Mutating a minibinder against a Ferrimicrobium HDOD domain-containing protein

An aspartate stands out in this site on the HDOD domain-containing protein from Ferrimicrobium sp., because both helix 1 and helix 3 of our 75-residue minibinder converge on it. Every structure and binding outcome below comes from computation, and none has been measured.

Target sequence: MDLISVEDINQRIEVLEASHAVATRLLALVERDDVGAREVATVLSADPVLVQRIMRMANSAYYGTGGRVRELHAAIAILGFDAVKSLALTSFVEGTGTITPQDWEHSITSAVGAAEVARMIGADQQQAFSLALLHDIGEAVIASLDSTFHELLTNRRAVPLTADGELTMLAVERKRYGLHHAAIGADMLESWNFHPDLVQAVAQHHTPKGSLSRTHAALVDGDRIAHLITCGLSIDQIRETPMVLLPHYVDDARLAGVMANVQARSAAMIADLF

Starting binder sequence: SELEAVVEQHPRLRESIAGKDPENPEVKAKMAQADALLSKIEKYLEKNNDPDDPIVRFLRGKVKFHRFADSLLRQ

Backbone model:
Amino acid sequence: MDLISVEDINQRIEVLEASHAVATRLLALVERDDVGAREVATVLSADPVLVQRIMRMANSAYYGTGGRVRELHAAIAILGFDAVKSLALTSFVEGTGTITPQDWEHSITSAVGAAEVARMIGADQQQAFSLALLHDIGEAVIASLDSTFHELLTNRRAVPLTADGELTMLAVERKRYGLHHAAIGADMLESWNFHPDLVQAVAQHHTPKGSLSRTHAALVDGDRIAHLITCGLSIDQIRETPMVLLPHYVDDARLAGVMANVQARSAAMIADLF
Amino acid sequence: SELEAVVEQHPRLRESIAGKDPENPEVKAKMAQADALLSKIEKYLEKNNDPDDPIVRFLRGKVKFHRFADSLLRQ
Repeated sequence: MDLISVEDINQRIEVLEASHAVATRLLALVERDDVGAREVATVLSADPVLVQRIMRMANSAYYGTGGRVRELHAAIAILGFDAVKSLALTSFVEGTGTITPQDWEHSITSAVGAAEVARMIGADQQQAFSLALLHDIGEAVIASLDSTFHELLTNRRAVPLTADGELTMLAVERKRYGLHHAAIGADMLESWNFHPDLVQAVAQHHTPKGSLSRTHAALVDGDRIAHLITCGLSIDQIRETPMVLLPHYVDDARLAGVMANVQARSAAMIADLF
Repeated sequence: SELEAVVEQHPRLRESIAGKDPENPEVKAKMAQADALLSKIEKYLEKNNDPDDPIVRFLRGKVKFHRFADSLLRQ
């Protein structure tokens, strides 16, 4: 049984950075207070695939631009630097062949869900969207190092997210790898100089403790909404499922409507992005 | 019904051992109880196998996930 070490994580990150000069330049650039969308566009223009994704996302029905965004710097301004950074980092990790279309669908649906909850609770919608897009990035590292993980992840996603299923998944990851995917993802975000509060939110998105920041709360609920959408059960069947993890800040009366809205809006983005 | 009780008991049992030392004898005993509950669900599924029934799909998914996860935990 092969354990994943901090050294394995760091080695995977180093391979990513060596393979994608754009990723290194982008990380350095967005740390500056004086950076503008045109400067970010210049760095990103070296990666035509990433440019295409940014342009497609900005022109998706989700943003309501009517398909009229023609220049990369305008797309960056519409999405915001946080979303562009998250999309770029996810795309760079995808280049390792470890992110499936289903992983993208989950990440986008979680991001739309997190933004919706953030709007409802008065949190930063763009920050919540951007963080949720990256929240499961640690799974890509595990998948690159252990082929068994794809089957475990597939089996977990075939059912609604339940307390027992979530706890069992984390226990398997700890046993096999020494740490779970949320911890790996948090370590990656820390190495990329994300704010400590955001790193903690990713680290604890399956094990929230104490009083959560609003962005952390939006991430947890967005992830739960995404799982509810994909489980294939009706709202009534979900309510009859023991120990189902429901969003904390979406009351029962609103849940069906929020799920329908998140599903429609995420589908609009997914359809235009791929 | 017996199935309803099993479906309710299994997640509560798993939650009661979450984060605890898997080498603890009490945890091992509870894991064996959880295994027995999954076996009862499997027996139900032998007789109730409509692939379009959402509850059958849920129970199959639950058993498949936990059996695979448990095999990895025992390695």

That aspartate is target D164. It forms a salt bridge with binder K62, hydrogen bonds with binder H66, and lies against binder P11 and R14. Along helix 3, binder F65, F68, L72 and L73 cover a helical surface that includes target L152, T168 and V172, while helix 1 reaches the target loop carrying P242 and M243. Each variant is built on, and compared with, the parent sequence, meaning the best design up to that point.

1. L72->Y, when placed in the parent sequence, shifts predicted binding very unfavorably. Binder L72, near the end of helix 3, nestles among target T148, L152, V172 and R176. The tyrosine cannot be placed reliably, so there are no new contacts to interpret. My guess is that a rigid ring with a polar tip is a poor fit for a space that accommodates leucine. L72 stays.

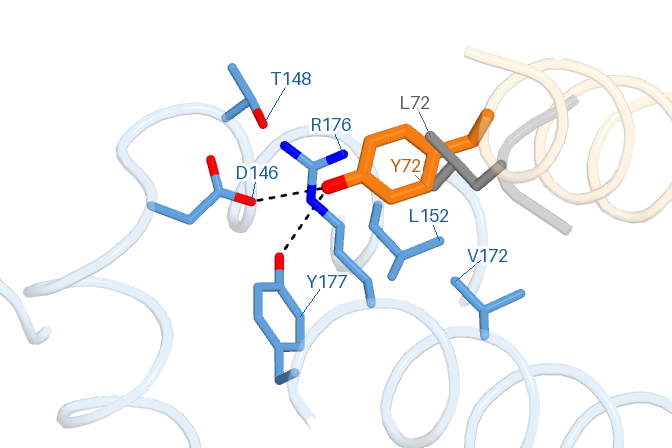
L72->Y, with the old side chain in gray, the new one in orange, and target residues including T148, L152, V172 and R176 in blue. These views use one predicted model apiece and draw its polar contacts as dashes; some don't hold up in repeat predictions, and the text doesn't count them.

2. The E15->I and H66->F mutations together boost predicted affinity for the target. On helix 1, binder E15 touches only target M243, whereas isoleucine also reaches A163, D164 and L167. On helix 3, binder F66 gives up the histidine's hydrogen bond to target D164, still rests against D164 and T168, and adds G165. Elsewhere, binder L72 loses touch with target T148. Broader nonpolar packing plausibly outweighs the lost hydrogen bond, though this variant cannot divide the credit. Both mutations carry forward.

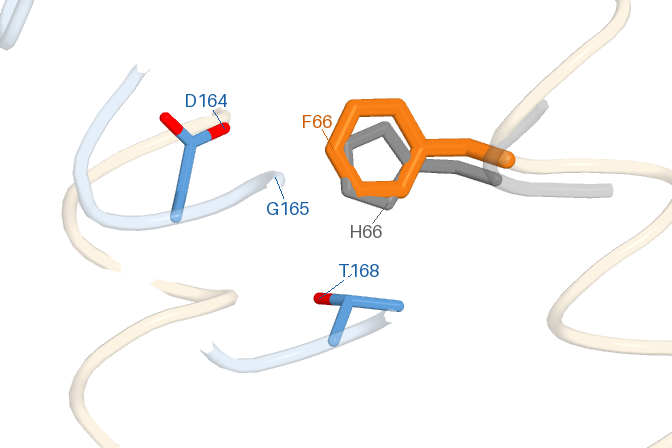
H66->F beside target D164, G165 and T168.

3. I'd call L3->V plus K20->L a predicted winner for binding the target. Binder position 3 is in helix 1 and position 20 is in a loop, and neither makes a consistent target contact before or after mutation. The contacts therefore don't explain the gain, although an effect on the binder's own fold is conceivable. Both mutations join the parent sequence.

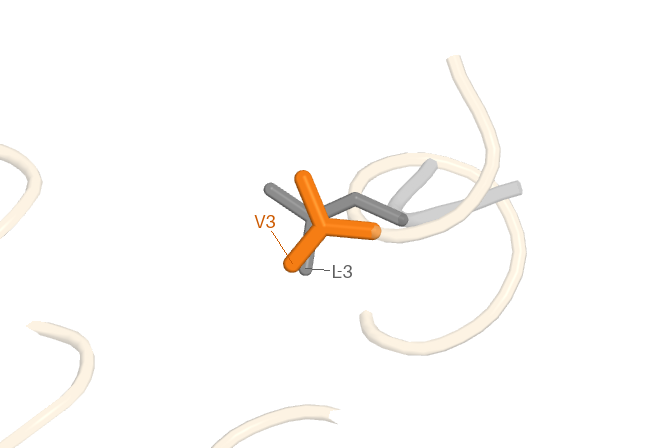
L3->V, with no target residue near enough to be drawn.

4. For the P11->A variant, we'd expect binding to be stronger than the parent sequence's. In helix 1, alanine lies against target D164 and M243, just as proline does. The differences appear elsewhere: binder R14 meets target D164, binder I55 meets target Q237, and binder E4 comes near the similarly charged target E240. Proline restricts the backbone and lacks an amide hydrogen, so alanine may let the helix settle more comfortably on the target. A11 is kept.

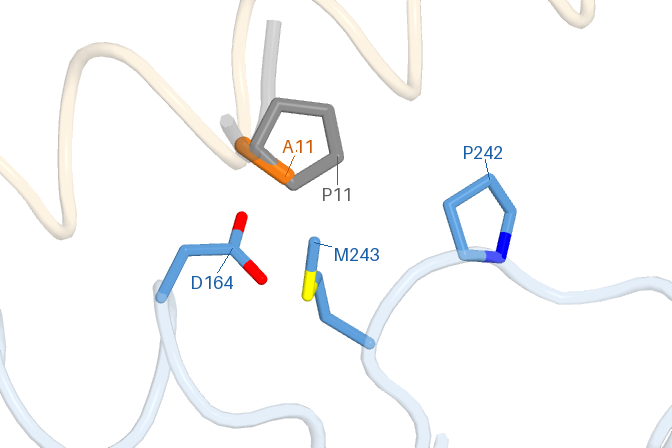
P11->A with target D164, P242 and M243.

5. The variant combining R12->S and F66->Y is about the same as the parent sequence in predicted binding. Binder R12, in helix 1, leans on target M243, which the shorter serine only grazes. Binder Y66 keeps the ring's contacts with target D164 and T168, and adds hydrogen bonds to D164 and to the backbone of D164 and G165. Binder L73 gains packing against target K175, while binder I55 leaves target Q237. The new hydrogen bonds may simply repay the cost of taking a hydroxyl out of water, or the two mutations may offset each other. Neither is adopted.

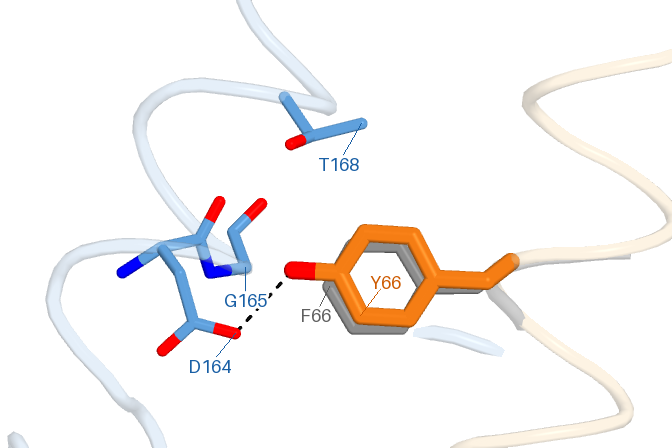
F66->Y next to target D164, G165 and T168.

6. F58->E, introduced into the parent sequence, leaves modelled binding roughly where it is. Binder F58, in helix 3, covers target loop residues P160 and T241. Glutamate retains only the P160 contact, and the salt bridge from binder K62 to target D164 also disappears. I infer that neither this ring nor that salt bridge is essential, perhaps because water can readily replace them. The parent sequence keeps F58.

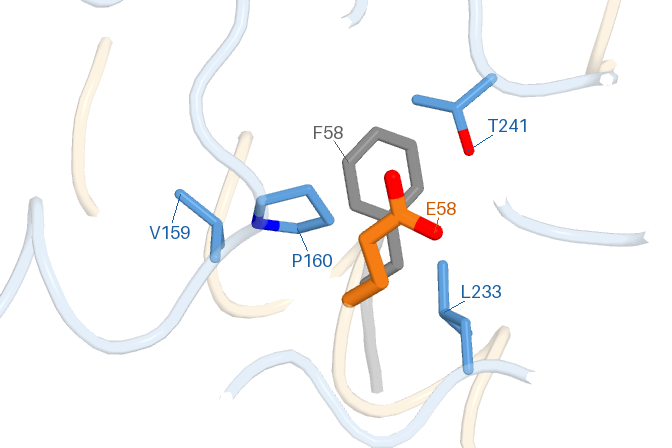
F58->E near target V159, P160, L233 and T241.

7. The F65->D and F66->T mutations together severely compromise predicted affinity. Binder F65 has the broadest footprint on helix 3, spanning target L152, N155, R156, G165, T168 and M169. Aspartate merely brushes L152, N155 and R156, and binder T66 has no lasting hold on the target. The losses spread to helix 1 contacts and to the hydrogen bond between binder Q75 and target R176. Swapping adjacent rings for short polar groups probably hollows out the interface and puts a charge where nonpolar surface fits better. Both are discarded.

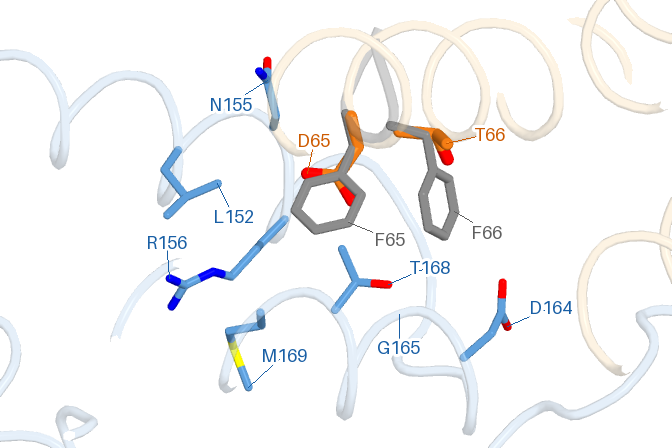
F65->D and F66->T among target L152, N155, R156, D164, G165, T168 and M169.

8. I'd call H10->D neutral for predicted binding. Binder H10, in helix 1, hardly reaches target D164, and the mutation puts a second negative charge near that residue. Binder R14 and L72 also lose their respective contacts with target D164 and R176. Like charges repel, but this position may be exposed enough for water to screen them. H10 remains.

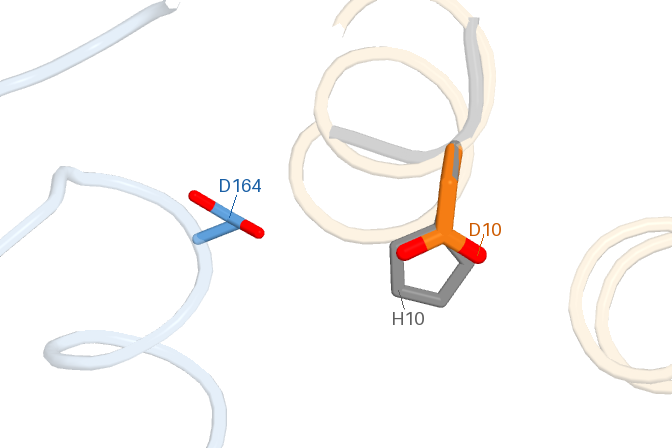
H10->D alongside target D164.

9. For the variant with R57->Q and F66->H, we'd expect binding on par with the parent sequence's. Both sit in helix 3. Binder R57 only skims target G232, and glutamine makes no persistent contact. Restoring binder H66 restores its hydrogen bond to target D164, with packing on D164 and T168 intact, although binder R12 slips off target M243. This suggests that either ring serves at position 66, and hints, without isolating it, that I15 matters more in variant 2. The parent sequence is unchanged.

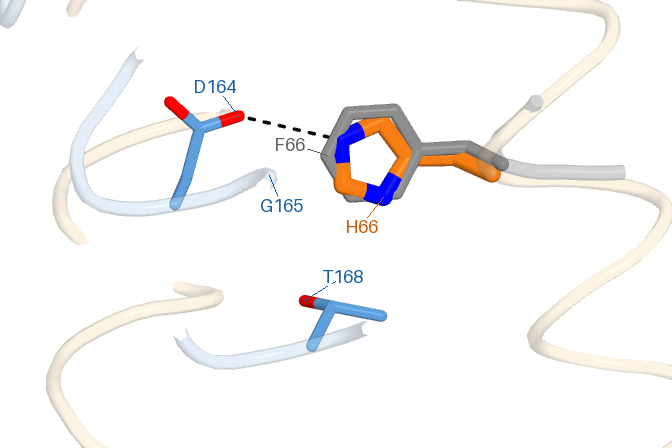
F66->H with target D164, G165 and T168.

10. The variant carrying A69->V and L72->A is predicted to be a much weaker binder than the parent sequence. On helix 3, valine turns the glancing contacts of binder A69 into proper packing against target T168 and V172. However, binder L72, which in this parent rests on target T148, V172 and R176, becomes an alanine that scarcely reaches R176. Neighboring binder L73 gains packing on target K175 but loses its backbone hydrogen bond there, along with its contact with target A171. A gap left by the leucine is a likely cause, though crowding by valine could contribute. Neither mutation is kept.

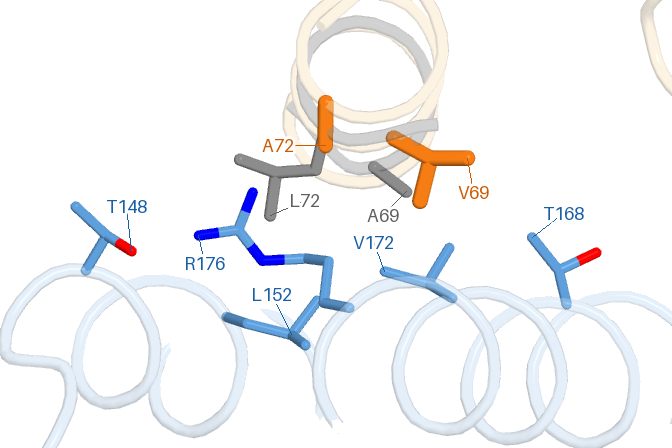
A69->V and L72->A facing target T148, L152, T168, V172 and R176.

11. E4->S and F58->Y, when placed in the parent sequence, leave computed binding essentially unchanged. Serine removes the helix 1 charge near target E240 and only lightly touches E240 and P242. Binder Y58 covers target P160 and T241 as phenylalanine does, while binder L72 loses its contact with target R176. The repulsion seems to cost little, and position 58 again looks tolerant. E4 and F58 stay.

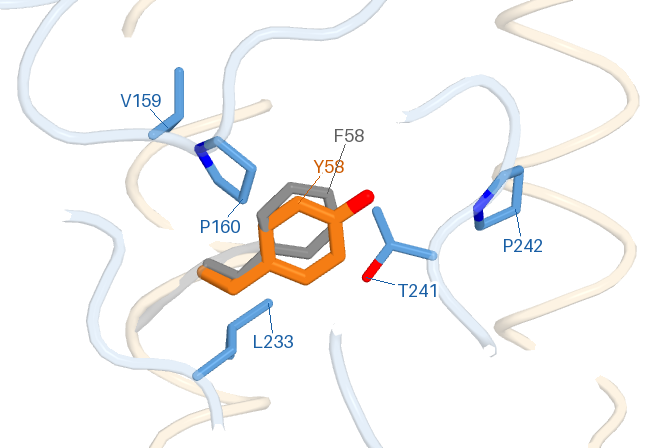
F58->Y near target V159, P160, L233, T241 and P242.

12. The I15->E and G61->R mutations compromise modelled affinity for the target. Binder I15 spans target A163, D164, L167 and M243, but glutamate holds only A163. On helix 3, binder G61 makes marginal contact with target V159, and arginine instead lies against target A158. Binder F65 also loses target L152, and binder R12 loses target M243. An acid probably suits the largely nonpolar patch beside target D164 poorly, which fits variant 2, but the bulky arginine could share the blame. Both are dropped.

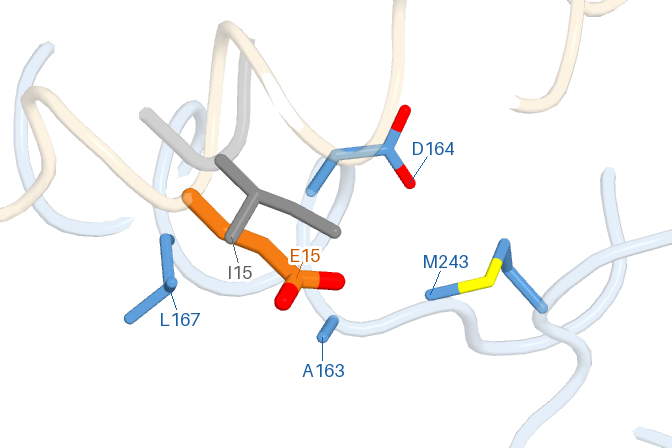
I15->E beside target A163, D164, L167 and M243.

13. I'd call I55->M with F66->Y neutral for binding, going by the prediction. Early in helix 3, binder I55 sits against target Q237, which methionine only brushes. Binder Y66 again hydrogen bonds to target D164 and the backbone of D164 and G165. It keeps its packing on target T168, but neither it nor binder R14 now packs against D164. Once more, extra hydrogen bonds come with no net gain, possibly because water satisfies those groups equally well. Neither mutation carries forward.

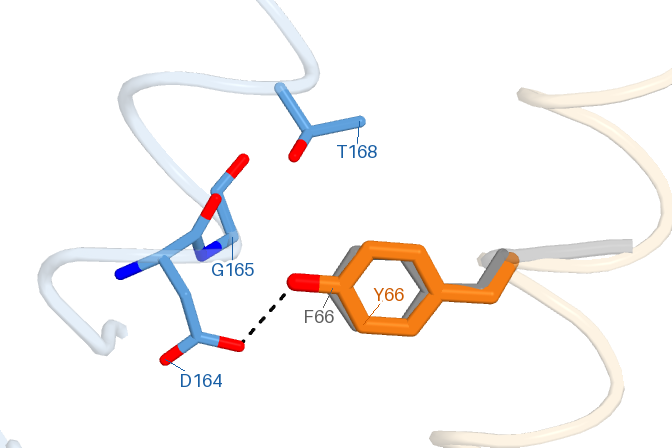
F66->Y against target D164, G165 and T168.

14. For the variant pairing F65->S with F66->H, we'd expect weaker binding than the parent sequence's. The wide footprint of binder F65 shrinks to a faint touch on target N155, while binder H66 hydrogen bonds to target D164 and packs against D164 and T168. Binder P54, F58 and L73 pick up contacts, but binder R12 and R14 lose theirs, and Q75 loses its hydrogen bond to target R176. Since histidine is tolerated in variant 9, the missing F65 ring is the likelier cause. The parent sequence stands.

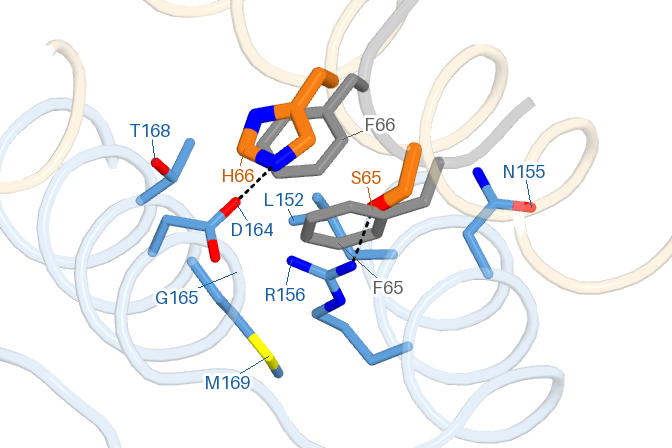
F65->S and F66->H among target L152, N155, R156, D164, G165, T168 and M169.

The best design overall is variant 4, which carries L3->V, P11->A, E15->I, K20->L and H66->F. It is predicted to bind far better than the starting design, and its interface is modelled with confidence.

Final binder sequence: SEVEAVVEQHARLRISIAGLDPENPEVKAKMAQADALLSKIEKYLEKNNDPDDPIVRFLRGKVKFFRFADSLLRQ

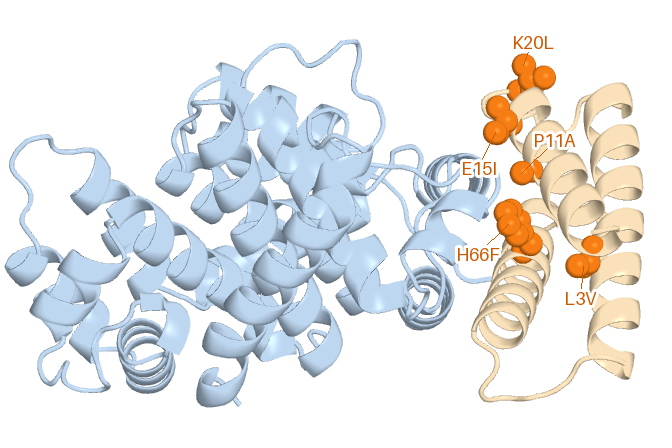
The whole final complex, with the target in pale blue, the binder in pale orange, and the side chains that differ from the start as orange spheres.

So what does this target want? The predictions favor well-fitted nonpolar packing from both binder helices. On helix 3, that means phenylalanine at 65, spread over the surface around target L152 and M169, and leucine at 72, against target V172 and R176. Binder position 66 appears to accept phenylalanine, histidine or tyrosine, with no evident reward for hydrogen bonding to target D164. Binder F68 and L73 extend this face, although no variant tests them. On helix 1, the predictions favor alanine over proline at 11 and, judging from paired mutations, isoleucine at 15 against target L167 and M243. Binder V3 and L20 help as a pair for reasons the contacts don't reveal, while positions 4, 10, 12, 55, 57 and 58 seem tolerant of the substitutions tried.

The clearest thing to avoid in the binder is tyrosine at 72. The predictions also disfavor short polar residues at 65, especially aspartate alongside threonine at 66, as well as alanine at 72 combined with valine at 69, and glutamate at 15 combined with arginine at 61.